# A nanobody at a helix-and-loop site on a phage terminase subunit

A helical tryptophan is the landmark of this site on the P27-family phage terminase small subunit from Turicibacter. The binder is a nanobody (VHH) whose three complementarity-determining regions (CDRs) all reach that residue.

Target sequence: MEDKLRGRHDKAHHAREELPDEVKNLYEAIAWHLEGAGILSNLDIDLIEMTAYSIYRMRQAREALDKEGLLIKDGEKFVKNPATNIEKDYQKMFWQGCAQLGLSPVSRAKLSK

Starting binder: QVQLQESGGGLVQPGGSLRLSCAASGFTFSKSMMSWVRQAPGEGREWVSDIDPDGVLIFYADSVKGRFTIARDNVKNTLYLLMDSLKSDDTAVYYCARPRRRGRRDDGGYAHWGQGTQVTVSS

In silico complex, binder last:
Amino acid sequence: MEDKLRGRHDKAHHAREELPDEVKNLYEAIAWHLEGAGILSNLDIDLIEMTAYSIYRMRQAREALDKEGLLIKDGEKFVKNPATNIEKDYQKMFWQGCAQLGLSPVSRAKLSK
Amino acid sequence: QVQLQESGGGLVQPGGSLRLSCAASGFTFSKSMMSWVRQAPGEGREWVSDIDPDGVLIFYADSVKGRFTIARDNVKNTLYLLMDSLKSDDTAVYYCARPRRRGRRDDGGYAHWGQGTQVTVSS
């Protein structure tokens, strides 16, 4: 582990306490993986947090789509739900964050049984 | 008291499939990241896969990517590993493990371990 080259990583393990619980969980899963790969750095704290927030926001948009549908009423006609674009935009931000962090995760829907 | 109990291992031919299960109790499973780790005979432990508490983020070791699928059921408090296209190199004891909040993936990085289930891939 090359702490001197990338700086310290002792603070990067834990999400900020003020974050939503779901974002904290995602942050700590990302940090766990980066630690296991030997590339976790305190320099990446903000990037890890932004990456975790991106997938959290994407999930909020998906929840809206699940409740409202892909099409919504606008007067007498149906139009595309804006949450479709929000989900897509945050998914792009998530993958950009993963690329900058050197991650190759698989994002999967929850298996319900 | 935390308990992790694996099942579903066995003897299988190359190319075959197995589904491992891990029943969890004594902690809030739905708020915990979970891992599968394996140990081949005479070797150290090898990380296989991680899944976040909500099943949104999943990571695999390169050696199993595309062949193994991790999943969780937070209603039944059960972790799964679906193993397809099994190879002789997959022969190992498979452990369900709960990562520490502050830890590494080495032995000290896991708070709790199951007793393991044997998977043997033999031609």

Numbering is sequential along each chain and follows no antibody scheme. Every structure and every effect on binding described here is computed, not measured.

The tryptophan, target Trp32, initially meets binder Met33, Asp50, Pro99, Arg105 and Tyr110. Nearby, CDR2 covers target Leu26, Ile30, Ile55 and Phe94 and runs alongside the target loop from Pro105 to Arg108. Each step introduces one or more mutations into the running best, beginning with this design.

## The surroundings of Trp32

In step 1, the binder with Gly109Ser is predicted to underperform the running best. Both residues only graze target Trp32, but hydrogen bonds disappear elsewhere: from binder Asp50 to Trp32, and from the CDR2 backbone to target Val106 and Ser107. Binder Leu57 gains contact with target Ile55. Glycine may permit a CDR3 shape that seats the whole binder better.

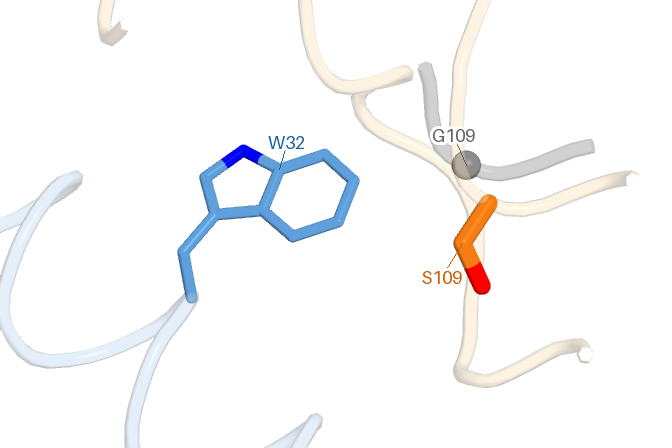
Gly109Ser beside target Trp32, with the old residue in gray, the new in orange and the target in blue. These views use one predicted model apiece and draw its polar contacts as dashes; the discussion ignores those that don't recur across predictions.

In step 2, Pro53Asn, Phe59Gln and Arg104Ser together are computed to be strongly unfavorable for binding. The original residues meet target Asn25, His33 and Pro105, and His9 and Glu35, respectively. The variant cannot be placed reliably. Lost ring packing and a lost salt bridge to Glu35 are plausible causes, but cannot be separated.

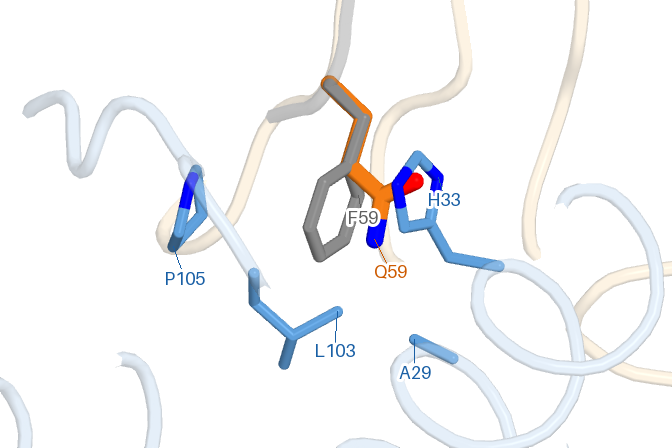
Phe59Gln, laid onto the earlier pose, near target His33 and Pro105.

The modelled verdict on step 3, Asp50Gly with Arg104Asn and Tyr110Phe, is greatly reduced binding. The mutations remove the carboxylate that hydrogen-bonds to target Trp32, the charge that pairs with target Glu35, and the hydroxyl of a ring lying against Trp32. No dependable arrangement emerges to show which matters most.

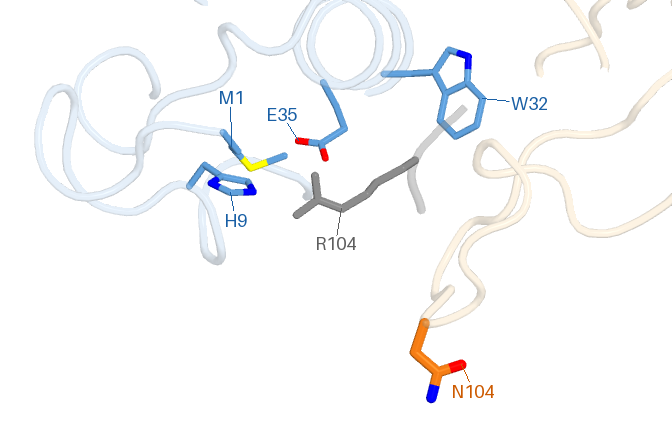
Arg104Asn, superimposed on the earlier pose, near target His9, Trp32 and Glu35.

## The hydrophobic patch and the helix face

The Val56Glu substitution of step 4 reduces predicted affinity for the target. Valine rests against target Leu26, Ile55 and Arg59 while its backbone bonds to Ser107 and Arg108. The variant's placement is uncertain, but burying a carboxylate here probably costs more than the nearby arginines repay.

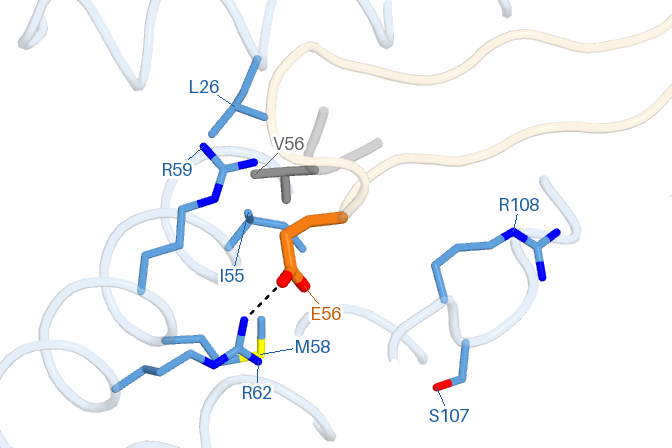
Val56Glu among target Leu26, Ile55, Arg59 and Arg108.

In step 5, the Met33Ile variant's modelled engagement with the target likely remains steady. Isoleucine touches target Ala29 and Trp32 just as methionine does, suggesting that either hydrophobic shape serves. With no clear gain, methionine stays.

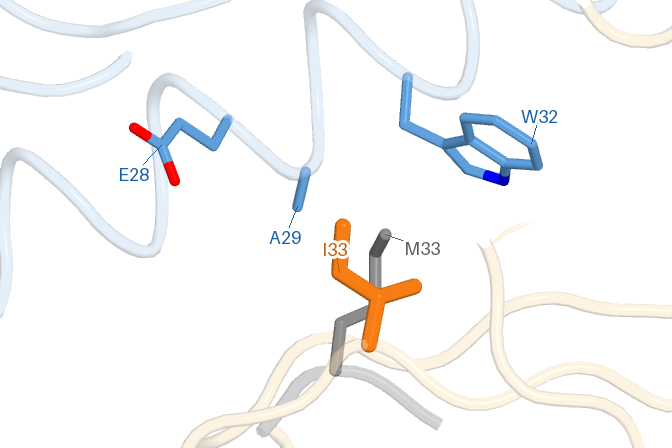
Met33Ile beside target Ala29 and Trp32.

Step 6 introduces Val56Thr, and the binder is now expected to bind less readily. Threonine nearly reproduces valine's shape, yet the complex is no longer well defined. As with glutamate, a polar group seems ill suited to target Leu26 and Ile55.

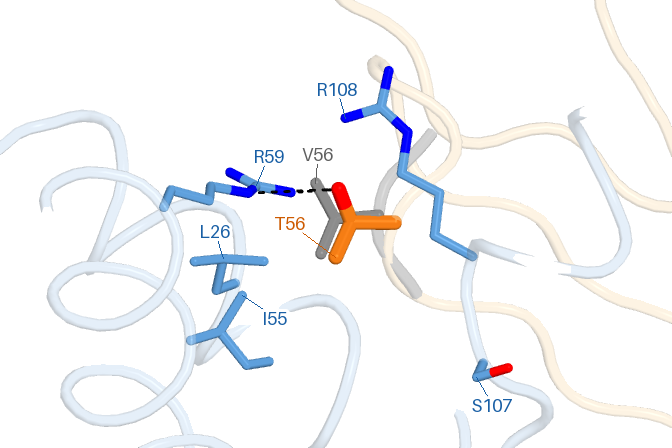
Val56Thr near target Leu26, Ile55 and Arg59.

## The CDR3 arginines

In step 7, the binder with Arg104Trp roughly matches the running best in the predictions. Arginine's hydrogen bond to target His9 and salt bridge to Glu35 give way to packing against target Trp32, Glu35 and Gly36, with backbone-mediated hydrogen bonds to Trp32 and Glu35. Binder Asp50 gains a bond to target His33, while binder Arg105 withdraws from Trp32 and Gly36. The exchanges appear to cancel, and arginine is retained.

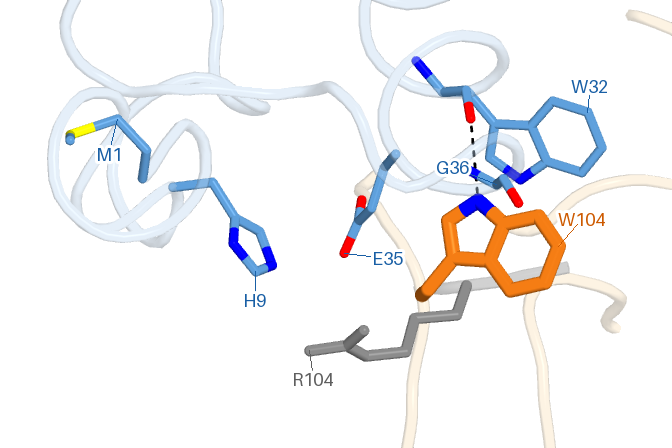
Arg104Trp with target His9, Trp32, Glu35 and Gly36.

Step 8 combines Arg101Lys, Arg105Trp and Tyr110Val, which are predicted to be highly unfavorable for binding. Beforehand, Arg101 pairs with target Glu28, Arg105 lies across target Trp32, His33 and Gly36, and Tyr110 touches Trp32. The variant has no trustworthy pose; reshaping the cover over Trp32 may be responsible, though no mutation is isolated.

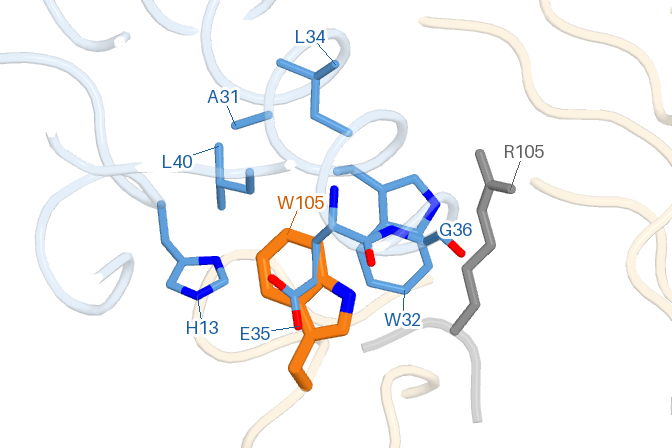
Arg105Trp, overlaid on the earlier pose, near target Trp32, Glu35 and Gly36.

## CDR2 along the target loop

The computed verdict on Gly55Tyr, step 9, is reduced binding. Glycine only skims target Arg108, and the variant's contacts cannot be assigned with confidence. This part of CDR2 may need glycine's backbone freedom or lack room for a ring.

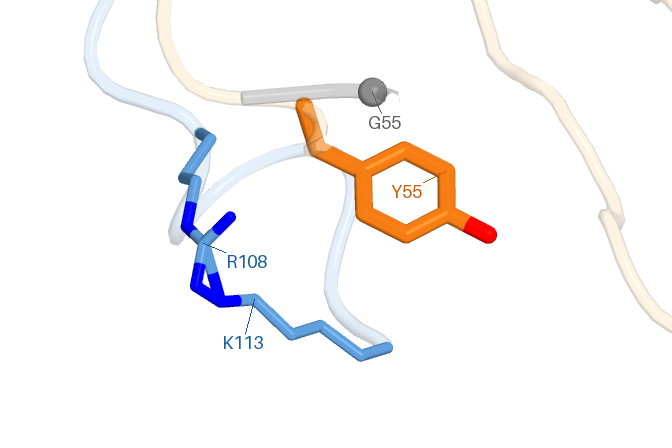
Gly55Tyr near target Arg108 and Lys113.

In step 10, the Ile58Thr substitution enhances predicted affinity. Isoleucine packs against target Val106 and Arg108 and shares a backbone hydrogen bond with Val106, whereas threonine keeps no persistent contact. Binder Phe59 newly reaches target Ile30, which may reflect better seating, but the contacts do not fully explain the gain. This variant becomes the running best.

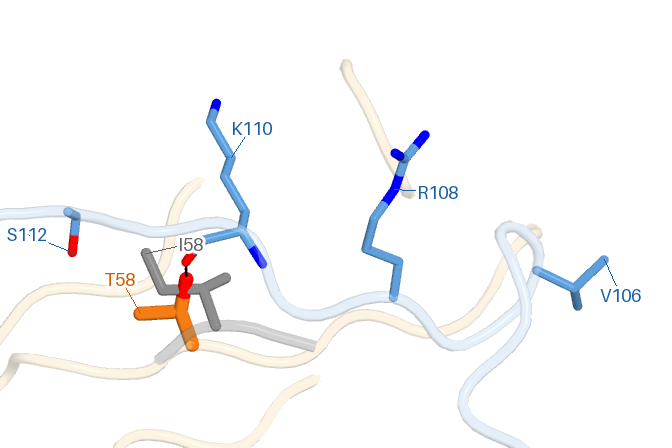
Ile58Thr beside target Val106 and Arg108.

## The helix and the neighboring histidines

With Arg104Tyr, Gly109Asn and Tyr110Phe in step 11, modelled engagement likely fades sharply. The salt bridge to target Glu35 is forfeited, and residues bordering target Trp32 change with it. No reliable complex results. Step 1 makes the loss of glycine a suspect, without excluding the other mutations.

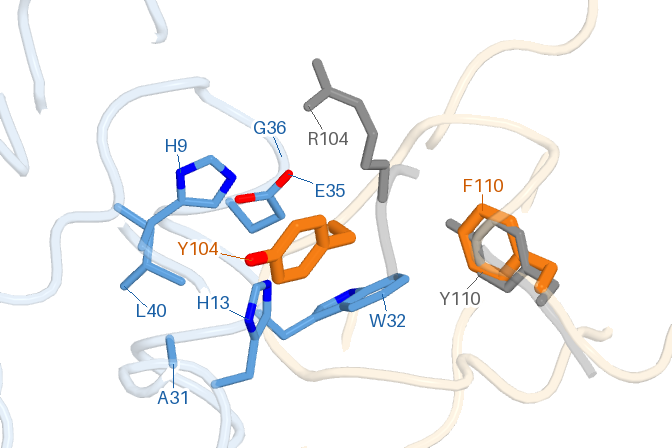
Arg104Tyr and Tyr110Phe, laid onto the earlier pose, near target Trp32 and Glu35.

Step 12 introduces Arg102Gly, and the binder is now predicted to bind more readily. Arginine packs against and hydrogen-bonds to target His14; glycine merely brushes His13 and His14, and binder Trp47 loses contact with target His33. These losses do not explain the gain, though glycine might relax CDR3 or ease crowding among its positive charges. The mutation is carried forward.

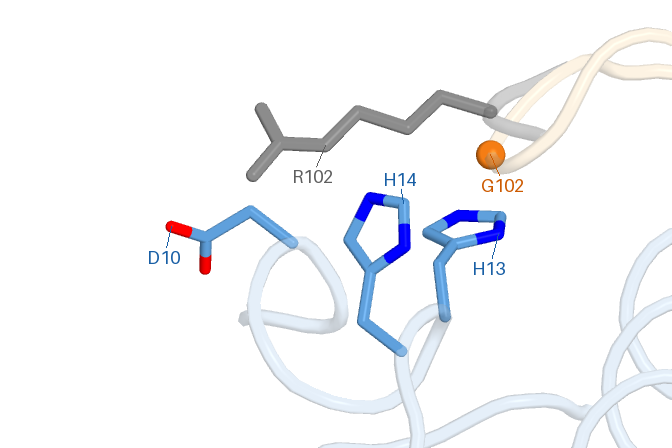
Arg102Gly near target Asp10, His13 and His14.

In step 13, the binder with Ser35Met, Phe59Ser and Arg100Lys is computed to fall far short of the running best. Ser35 and Arg100 scarcely reach target Trp32, whereas Phe59 at this stage contacts target Ala29, His33 and Val106. As in step 2, removing that ring accompanies an unresolved pose, although the added bulk at position 35 could also contribute.

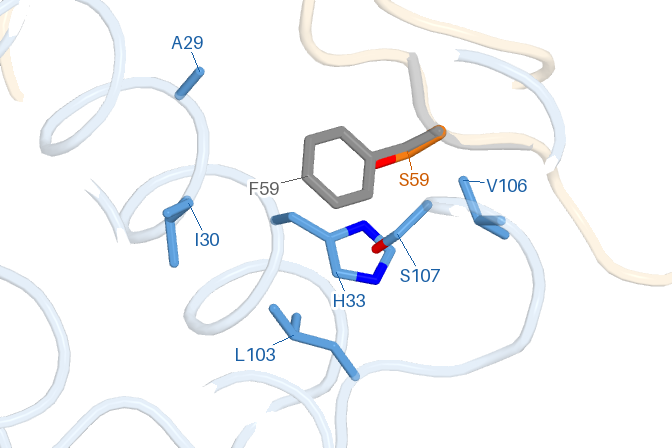
Phe59Ser, superimposed on the earlier pose, near target Ala29, His33 and Val106.

## The CDR2 and CDR3 flanks

In step 14, Thr58Met, Asp106Thr and Asp107Pro are jointly favorable for predicted binding. Where threonine hardly meets target Val106 and Ser107, methionine packs against both and restores the backbone bond to Val106. Binder Val56 regains its backbone bond to target Arg108, and binder Leu57 and Phe59 gain contact with target Pro105. Binder positions 106 and 107 make no stable contact before or after, but could act through loop shape or charge, so the credit cannot be assigned. All three mutations enter the running best.

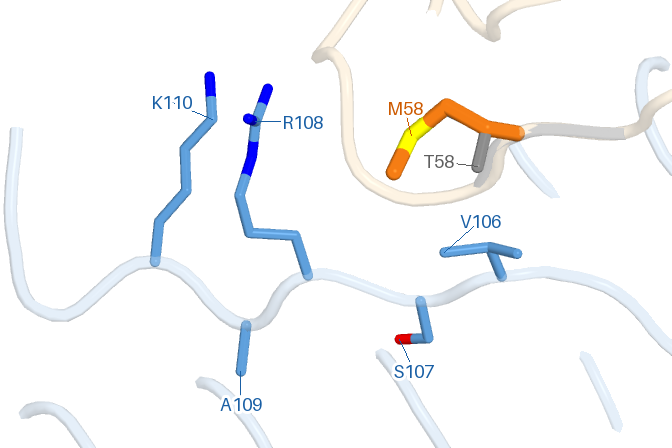
Thr58Met alongside target Val106, Ser107 and Arg108.

Step 15 applies Gly109Ser to this new background, and the predicted verdict is reduced binding. Serine now presses against target Trp32, and binder Arg105 bonds to that residue's backbone. However, Arg105 loses its bond to target His33, and binder Arg101 leaves target His14. As in step 1, the cost seems to fall away from the mutated position.

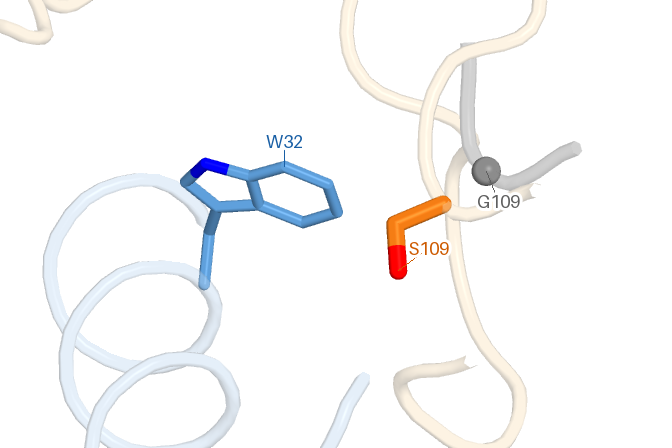
Gly109Ser next to target Trp32.

In step 16, the Asp52Val, Pro53Tyr and Val56Phe substitutions reduce computed affinity. Val52 packs against target Leu26, which aspartate only grazes. Tyr53 extends beyond proline's contact with target Asn25 to Glu22 and Leu26 and bonds to Arg59, while Phe56 trades Leu26 for target Met58 and Ser107. Binder Asp54 swaps its bond to Asn25 for a salt bridge with Arg59, and binder Leu57 loses target Leu26 and Ile30. The larger rings may displace a well-seated leucine.

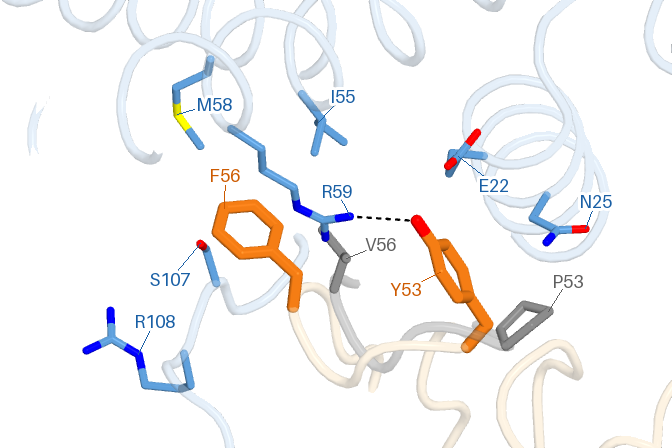
Val56Phe and Pro53Tyr among target Glu22, Asn25, Ile55, Met58 and Arg59.

In step 17, the Tyr110Ala variant's predicted engagement likely fades severely. Tyrosine lies against target Trp32, whereas alanine makes no lasting contact. Because this mutation stands alone, it directly implicates the tyrosine side chain, probably through aromatic packing and perhaps through support of CDR3.

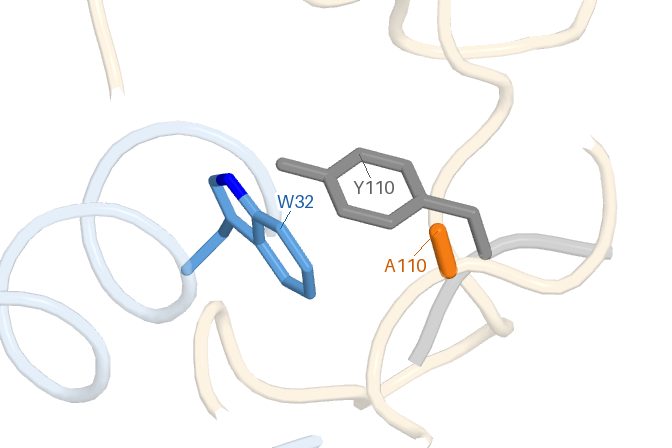
Tyr110Ala beside target Trp32.

## What the target asks of a binder

The best design is that of step 14, which differs from the start by Ile58Met, Arg102Gly, Asp106Thr and Asp107Pro. Its predicted binding is far better than the starting design's, and its interface is modelled with confidence.

Final binder: QVQLQESGGGLVQPGGSLRLSCAASGFTFSKSMMSWVRQAPGEGREWVSDIDPDGVLMFYADSVKGRFTIARDNVKNTLYLLMDSLKSDDTAVYYCARPRRGGRRTPGGYAHWGQGTQVTVSS

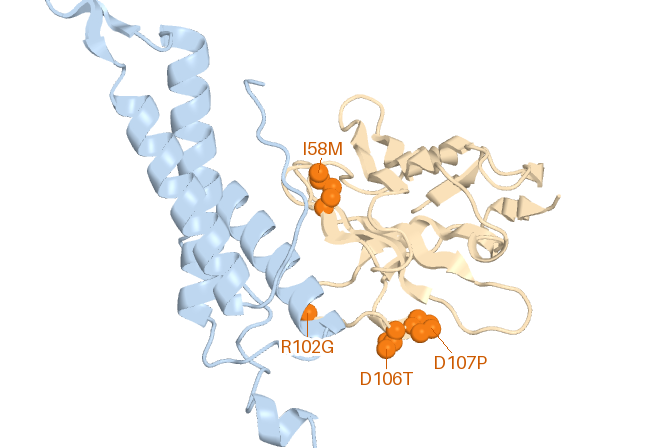
The final complex, with the target in pale blue, the binder in pale orange and side chains that differ from the start as orange spheres.

The predictions favor a binder that surrounds target Trp32, with an aromatic ring at binder position 110, a hydrophobic methionine or isoleucine at 33, and a hydrogen-bond acceptor at 50. Binder Pro99 and Arg105 complete this cover, Phe59 lies against target Ile30, His33 and Pro105, and Arg101 pairs with target Glu28. The case for binder positions 50, 59, 101 and 105 rests on contacts and combined mutations only, and that for Pro99 on contacts alone.

They also favor compact nonpolar side chains, Val56 and Leu57, over the patch around target Leu26, with the CDR2 backbone paired to target Val106 and Arg108. Methionine suits binder position 58, at least alongside Thr106 and Pro107. Position 104 accepts arginine or tryptophan, and 102 does better as glycine than as arginine.

The changes to avoid, by the same predictions, are polar side chains at binder position 56, serine at 109, tyrosine at 55, combined enlargement of 53 and 56, and truncation of Tyr110. A new contact is best judged together with whatever it displaces elsewhere in the interface.